Side-chain replacements in a nanobody designed against a MerR family regulator

An aspartate on a helix of the target, a MerR family transcriptional regulator from Desulfovibrionales, places a negative charge beside a patch of aromatic and aliphatic side chains. The binder modelled at this site is a 114-residue nanobody.

Target sequence: MPYGGIRIVESELPIRSELLGWSQFIELTGLHPSRIGELIDMGWLEPVLSGEDYLFRKRDVYRLRKFQRLCQDFGLSSTGGSIIVDLLERIEVLEREVRQLRRLL

Starting binder sequence: QVQLVETGGGLVQPGGSLRLSCTASGFTSTSGFMTWYRQAPGKQRELVAVIGINSGKTNYTDSVRGRFTISRDNTKNMVYLQMNSLKPEDTAVYYCNVNMTSSWGQGTQVTVSS

This is the structural model for those sequences.
Amino acid sequence: MPYGGIRIVESELPIRSELLGWSQFIELTGLHPSRIGELIDMGWLEPVLSGEDYLFRKRDVYRLRKFQRLCQDFGLSSTGGSIIVDLLERIEVLEREVRQLRRLL
Amino acid sequence: QVQLVETGGGLVQPGGSLRLSCTASGFTSTSGFMTWYRQAPGKQRELVAVIGINSGKTNYTDSVRGRFTISRDNTKNMVYLQMNSLKPEDTAVYYCNVNMTSSWGQGTQVTVSS
Repeated sequence: MPYGGIRIVESELPIRSELLGWSQFIELTGLHPSRIGELIDMGWLEPVLSGEDYLFRKRDVYRLRKFQRLCQDFGLSSTGGSIIVDLLERIEVLEREVRQLRRLL
Repeated sequence: QVQLVETGGGLVQPGGSLRLSCTASGFTSTSGFMTWYRQAPGKQRELVAVIGINSGKTNYTDSVRGRFTISRDNTKNMVYLQMNSLKPEDTAVYYCNVNMTSSWGQGTQVTVSS
């Protein structure tokens, strides 16, 4: 399980304009469908189950492209790559929180 | 090439139960997900349930949650859909799929009427 705030809270439904269909998601990420299927199977990628199909968040395109680069650059397993992506996202959240607190001095 | 064969459909009264089966041949992956879809007359095909091949993790569309159960036979390339408390709005042709491929079986008809 990733460290708190790295993973976006899954209970909130995104607005429809931020969702992609399967074909668009494959095209934008550049990953093979079997690899995306693996990440869903692992529970790391959580599509939105809408009445017609699985839909995918636009922000997850960024996550998967980062995942792909890390796995390629460092020879990581899907498990290793997913953990690093989650940690990087947590760092981004914490940096944002620090900036906000500095504005309140 | 993945071939999908759906069976187990039929005519049933409201409140009844059916168990659908799906055989996926030509599929050898140890990871990914299998799905059930349904298509009512004049409507687009809609997702019903999902199961992870390795994880066994399931998810359901809200309209069937608590009534339908997706499962799979670990020793065979088979997936099942147990449908309980059936309603007339569940009437549709049911299809299974693997990793949302473009290949589809003929489906199996489920009709819920008194």

The aspartate, target Asp41, initially hydrogen-bonds with Gly32 in the binder's CDR1 loop and with Asn54 and Ser55 in CDR2. Binder Phe33, Leu47, Val50 and Met100 gather around target Tyr54. All structures and outcomes here are computed rather than measured, with each effect drawn from a comparison of predicted interfaces. Every replacement is made in the binder, on the best design so far, called the current lead.

1. Relative to the starting design, tyrosine in place of Ser31, histidine in place of Lys57 and isoleucine in place of Asn99 make the predicted interaction far weaker. Ser31 in CDR1 originally rests against target Glu38, while the other two only graze the target. The mutant cannot be placed reliably, and no single replacement can be blamed.

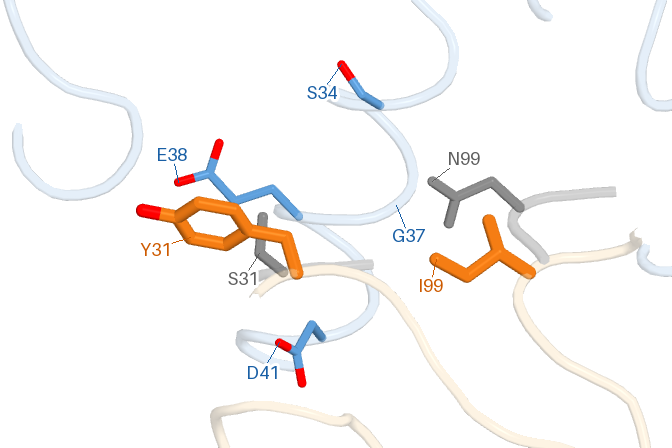
Tyrosine in place of Ser31 and isoleucine in place of Asn99, with old side chains gray, new ones orange, and target Ser34, Gly37, Glu38 and Asp41 blue. Throughout, dashed lines are the polar contacts of just the one model drawn; the discussion ignores those that don't recur across predictions.

2. Within CDR2, arginine in place of Lys57 increases the binder's predicted affinity. Lysine skims target Gly43 and Glu46, and arginine only the glycine, so local contacts do not explain the gain. A new hydrogen bond from the binder's Met100 backbone to target Trp22 may contribute. This mutant becomes the current lead.

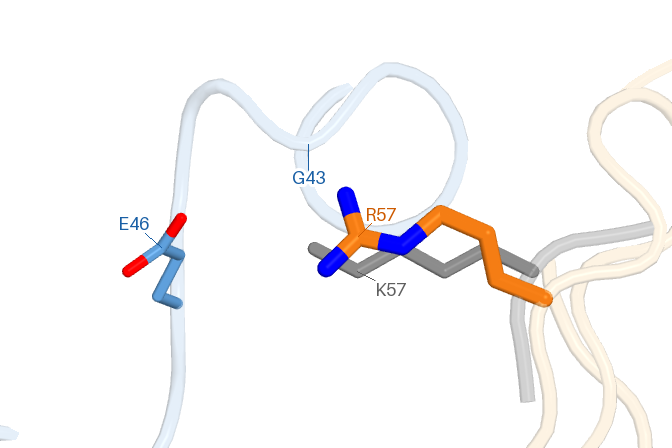
Arginine in place of Lys57, with target Gly43 and Glu46.

3. According to the structural model, glutamine in place of Gly32 sharply decreases binding. The glycine backbone hydrogen-bonds to target Asp41, whereas the mutant has no dependable binding geometry. A side chain here probably hinders the close approach of CDR1 to the helix.

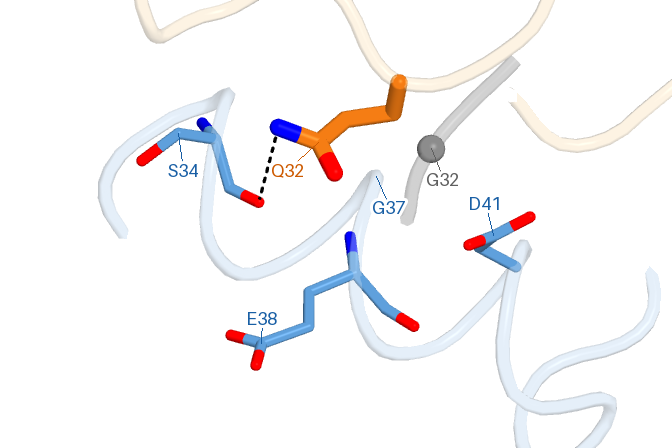
Glutamine in place of Gly32, with target Ser34, Gly37, Glu38 and Asp41.

4. Compared with the current lead, tryptophan in place of Phe33 makes the modelled interaction much weaker. The phenyl ring in CDR1 sits among target Trp22, Gly37, Ile40 and Tyr54. No convincing complex emerges with the larger indole, which suggests that space there is limited.

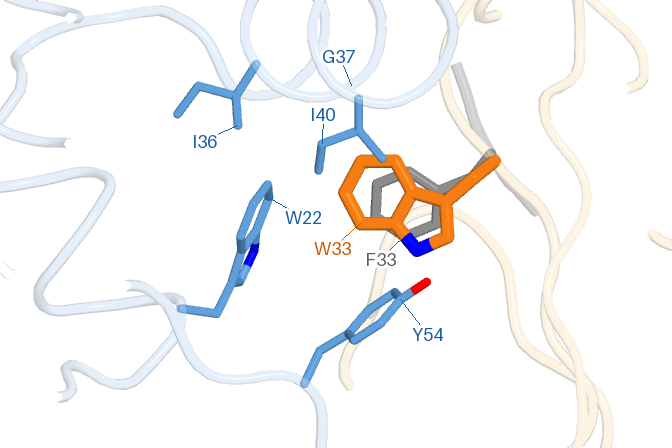
Tryptophan in place of Phe33, with target Trp22, Gly37, Ile40 and Tyr54.

5. In CDR3, phenylalanine in place of Met100 greatly lowers the expected affinity. Methionine lies against target Trp22 and Tyr54, and the mutant's position on the target is uncertain. A flexible chain may fit between these aromatics in a way that a rigid ring cannot.

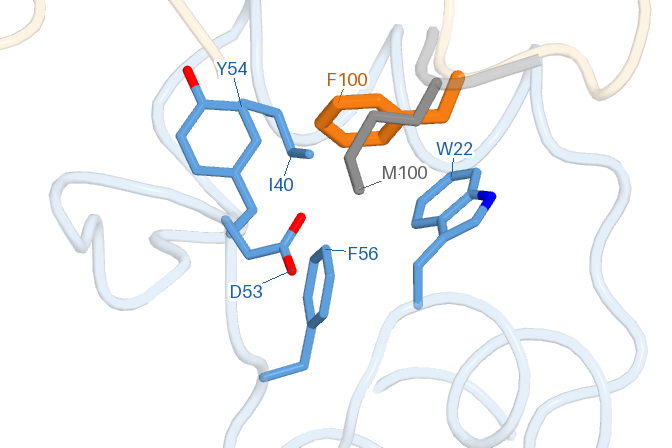
Phenylalanine in place of Met100, with target Trp22, Ile40, Tyr54 and Phe56.

6. In the model, alanine in place of Gly52, valine in place of Ile53 and phenylalanine in place of Ser55 together reduce binding severely. The first two positions lie at the fringe of target Asp41, while Ser55 hydrogen-bonds to it through both backbone and side chain. The mutant finds no reliable placement. Losing the hydroxyl is a plausible cause, though it is not isolated here.

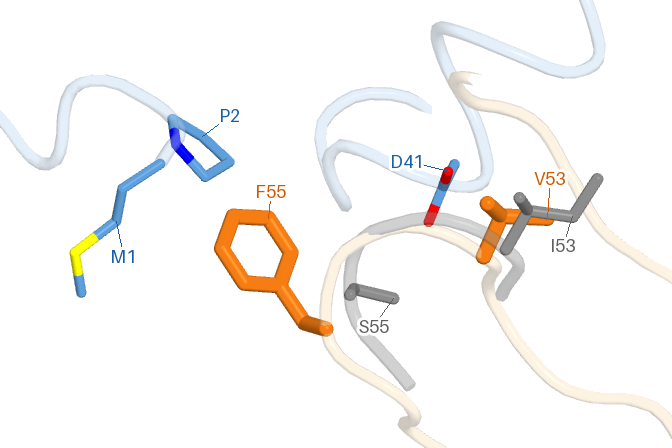
Phenylalanine in place of Ser55 and valine in place of Ile53, overlaid on the earlier pose, with target Met1, Pro2 and Asp41.

7. Relative to the current lead, valine in place of Phe33 makes the predicted interaction stronger. Of the ring's packing partners, valine keeps only target Ile40. However, binder Arg57 gains a hydrogen bond to the backbone of target Asp41, and binder Asn99 now meets target Ser34. The smaller hydrophobic group may let neighboring loops settle closer, and it is carried forward.

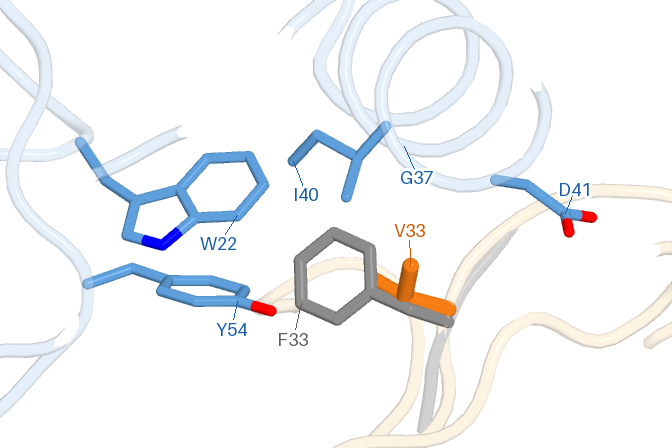
Valine in place of Phe33, with target Trp22, Gly37, Ile40 and Tyr54.

8. At the same position, aspartate in place of Val33 greatly decreases the computed affinity. Valine's contact with target Ile40 gives way to an unresolved binding mode. A carboxylate is probably costly to bury on this nonpolar patch, especially near target Asp41.

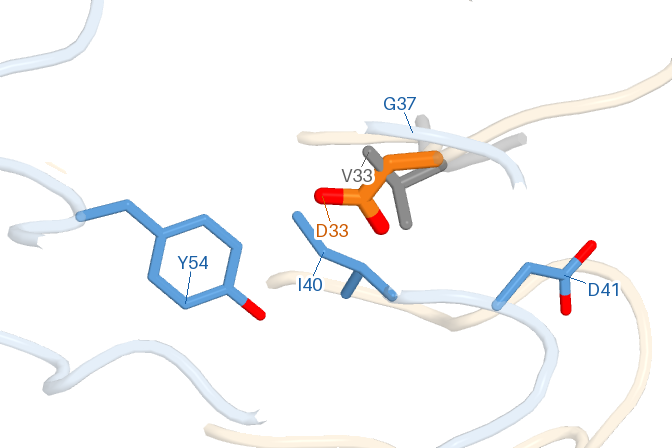
Aspartate in place of Val33, overlaid on the earlier pose, with target Ile40, Asp41 and Tyr54.

9. According to the model, lysine in place of Ser31, serine in place of Thr35 and methionine in place of Asn59 increase binding. Lys31 keeps the contact with target Glu38, whose charge it complements, and adds a hydrogen bond to target Thr79. Met59 lies against target Pro47 and Leu49, nonpolar residues of which asparagine only brushed the leucine. Ser35 comes just within reach of target Tyr54, and binder Met100 picks up target Ile36. Credit cannot be divided among the replacements, and all three enter the current lead.

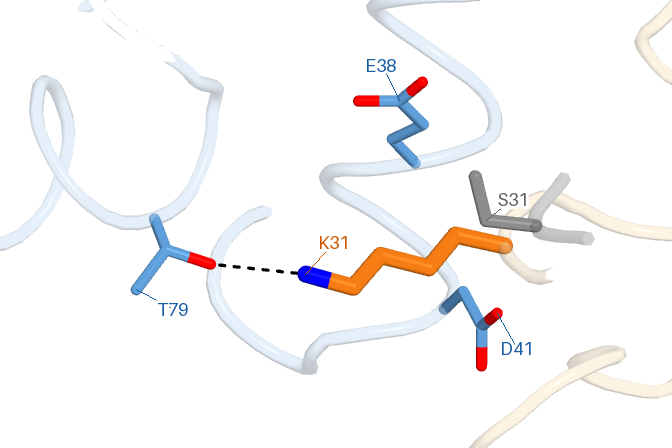
Lysine in place of Ser31, with target Glu38, Asp41 and Thr79.

10. Against this lead, tyrosine in place of Val33 makes the predicted interaction far weaker. Valine rests on target Ile40, but the mutant cannot be positioned with confidence. As with tryptophan, bulk is a likely problem, perhaps compounded by a hydroxyl in nonpolar surroundings.

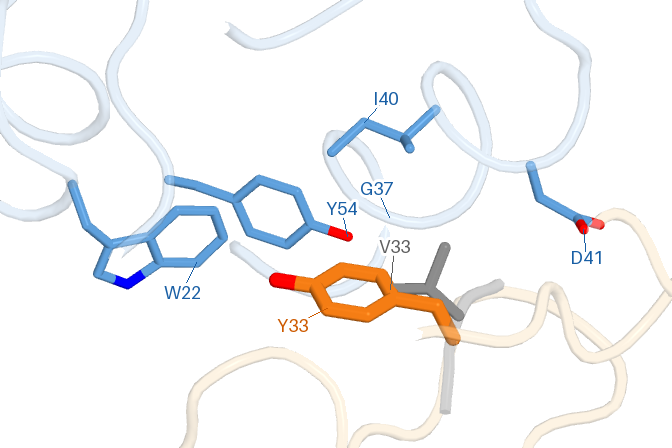
Tyrosine in place of Val33, with target Trp22, Gly37, Ile40 and Tyr54.

11. Within CDR1, proline in place of Ser29 does not appreciably alter the predicted affinity. A marginal contact with target Glu38 disappears, and binder Lys31 exchanges its hydrogen bond to target Thr79 for a salt bridge with that glutamate. Binder Gly32 loses its bond to target Asp41, and binder Leu47 its packing against target Leu49. The salt bridge may offset these losses. The proline is not retained.

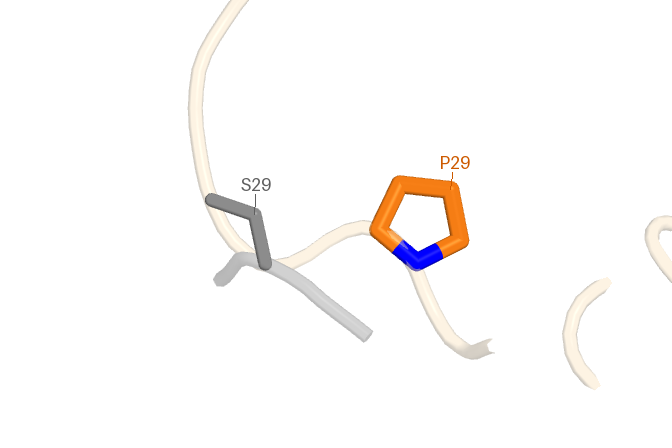
Proline in place of Ser29, with the old binder overlaid on the new pose and no target residue near enough to draw.

12. As modelled, valine in place of Ile53 leaves binding essentially unaffected. Both residues hydrogen-bond to target Asp41 through the backbone, so shortening the side chain appears to cost little. The lead keeps isoleucine.

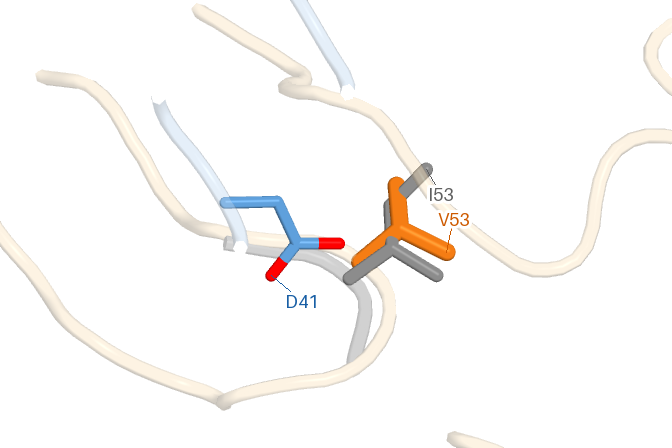
Valine in place of Ile53, with target Asp41.

13. Relative to the current lead, glycine in place of Asn54 makes the computed interaction neither clearly stronger nor weaker. The backbone hydrogen bond to target Asp41 survives, suggesting that the side-chain amide is dispensable. The lead is unchanged.

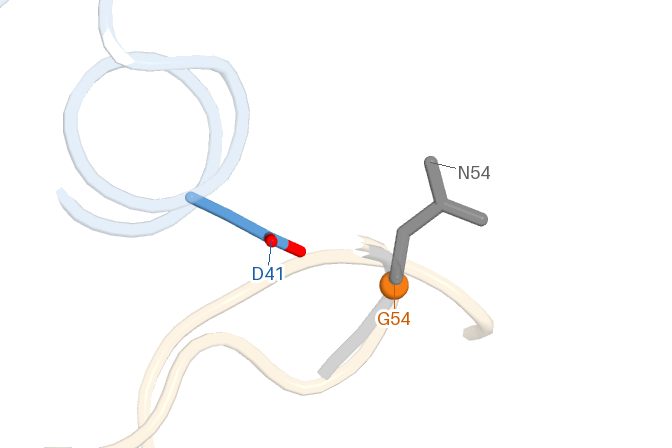
Glycine in place of Asn54, with target Asp41.

14. Across CDR1 and CDR3, isoleucine in place of Thr30, threonine in place of Asn99 and arginine in place of Met100 greatly decrease the predicted affinity. Arg100 keeps target Trp22 but loses target Ile36 and Tyr54. Thr99 gives up packing on target Ser34 for glancing contacts, and Ile30 has no steady partner. The binder shifts, breaking the hydrogen bonds of its Lys31 and Gly32. Charge on the hydrophobic patch may be responsible, although the other replacements could contribute.

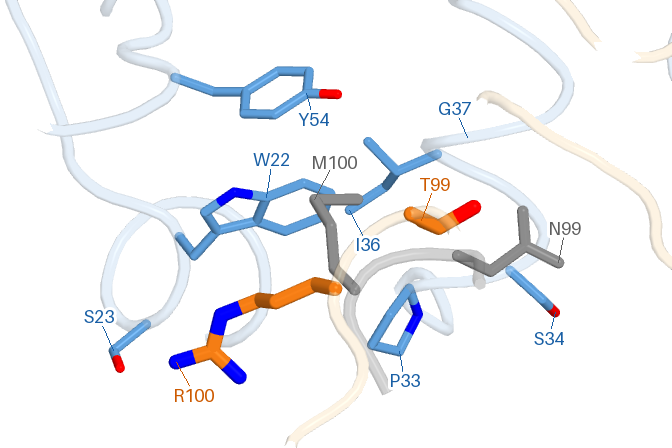
Arginine in place of Met100 and threonine in place of Asn99, with target Trp22, Ser34, Ile36 and Tyr54.

15. The model indicates that glycine in place of Ser55 sharply decreases binding. Serine hydrogen-bonds with both the backbone and side chain of target Asp41, and without it no well-defined complex forms. Since glycine adds no bulk, the missing hydroxyl or a looser loop is the likely cause.

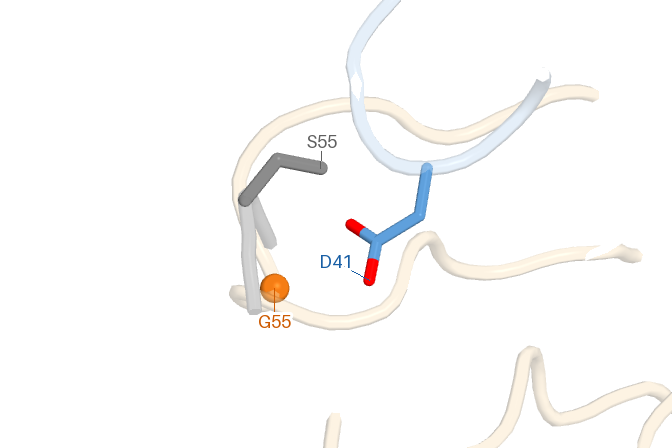
Glycine in place of Ser55, overlaid on the earlier pose, with target Asp41.

16. Compared with the current lead, serine in place of Lys31, lysine in place of Gly32 and tyrosine in place of Val50 make the predicted interaction much weaker. Ser31 lets go of target Glu38 and Thr79, while Lys32 leans on target Gly37 and Glu38 without glycine's bond to the aspartate. Tyr50 extends beyond target Tyr54 to target Ile40, Pro47 and Leu49, as binder Met59 and Met100 lose some packing. Despite further new contacts elsewhere, the losses evidently dominate, consistent with a need for glycine at position 32.

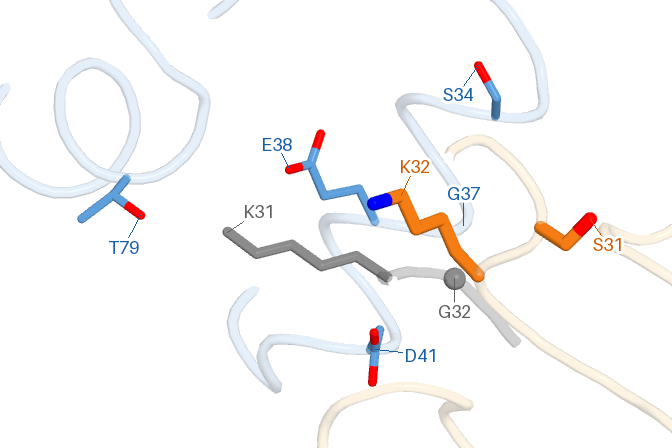
Lysine in place of Gly32 and serine in place of Lys31, with target Gly37, Glu38, Asp41 and Thr79.

17. Within the binder, serine in place of Lys31, isoleucine in place of Val33 and leucine in place of Ile53 leave the expected affinity about the same. Ser31 forfeits the bond to target Thr79, and Leu53 preserves the backbone bond to target Asp41. Ile33 reaches target Gly37, Asp41 and Tyr54 as well as Ile40, and binder Ser35 hydrogen-bonds to that tyrosine. Gains and losses may cancel, and none of the replacements is kept.

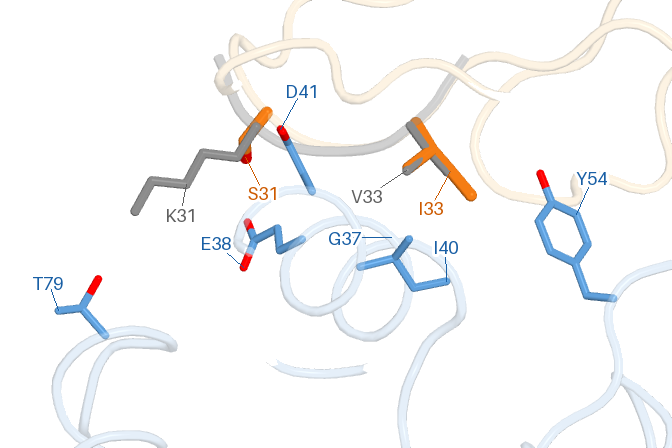
Isoleucine in place of Val33 and serine in place of Lys31, with target Glu38, Ile40, Tyr54 and Thr79.

18. According to the model, tryptophan in place of Gly32, arginine in place of Asn54 and aspartate in place of Ser55 decrease binding drastically. Each original residue hydrogen-bonds to target Asp41, and the mutant has no trustworthy placement. Crowding at position 32 and charge repulsion at position 55 are both plausible causes.

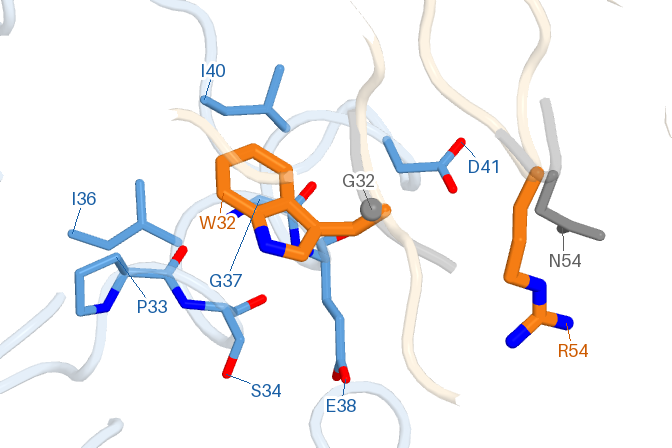
Tryptophan in place of Gly32 and arginine in place of Asn54, overlaid on the earlier pose, with target Ser34, Gly37, Glu38 and Asp41.

19. Relative to the current lead, leucine in place of Val33 makes the predicted interaction weaker. Leucine touches target Gly37, Asp41 and Tyr54 in addition to Ile40, but binder Glu46, Met59 and Met100 lose target Glu52, Pro47 and Ile36, respectively. The longer side chain may hold the surrounding surfaces apart, and valine stays.

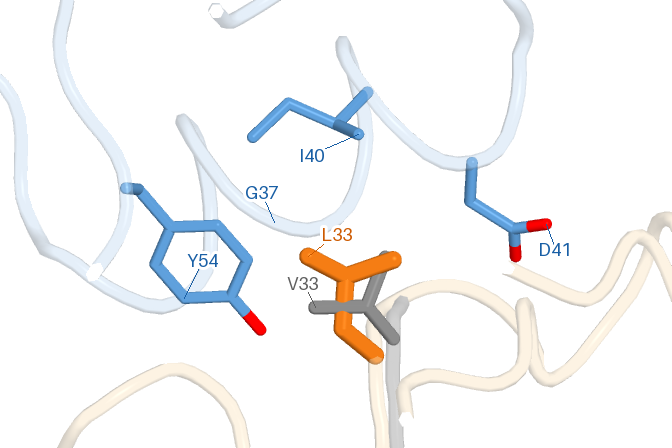
Leucine in place of Val33, with target Gly37, Ile40, Asp41 and Tyr54.

The best design overall is mutant 9, which differs from the start by Lys31, Val33, Ser35, Arg57 and Met59. It is predicted to bind far better than the starting design, with moderate confidence in the modelled interface.

Final binder sequence: QVQLVETGGGLVQPGGSLRLSCTASGFTSTKGVMSWYRQAPGKQRELVAVIGINSGRTMYTDSVRGRFTISRDNTKNMVYLQMNSLKPEDTAVYYCNVNMTSSWGQGTQVTVSS

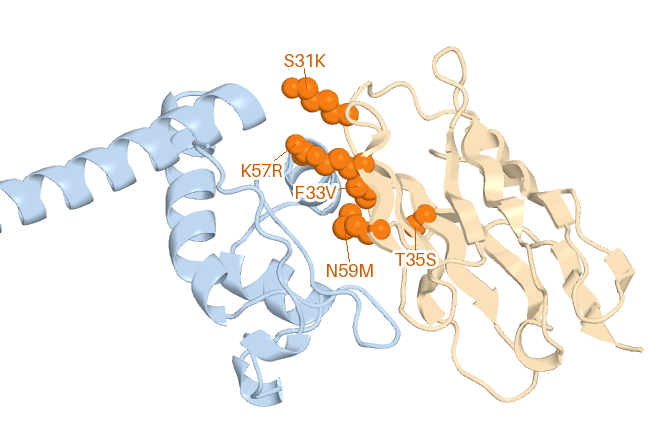
The final complex, with the target pale blue, the binder pale orange and side chains that differ from the start as orange spheres.

The predictions favor a binder that surrounds target Asp41 with hydrogen bonds from the backbone at positions 32 and 53 to 55, and from the Ser55 hydroxyl. Binder Gly32 and Ser55 are best preserved, whereas position 53 tolerates valine and position 54 glycine.

On the neighboring nonpolar patch, they favor compact valine at binder position 33 against target Ile40, with isoleucine a possible alternative, and flexible methionine at position 100 against target Trp22, Ile36 and Tyr54. Binder Lys31 and Met59 extend the interface, although their benefit is seen only jointly with Ser35, and arginine is preferred to lysine at position 57. Binder Val50 and the untested framework residues Tyr37, Glu46 and Leu47 cover the target loop from Leu49 to Tyr54.

The predictions disfavor aromatic rings, leucine or aspartate at binder position 33, and phenylalanine or probably a charged group at position 100. A larger side chain that adds local contacts is not expected to help if it costs the surrounding ones.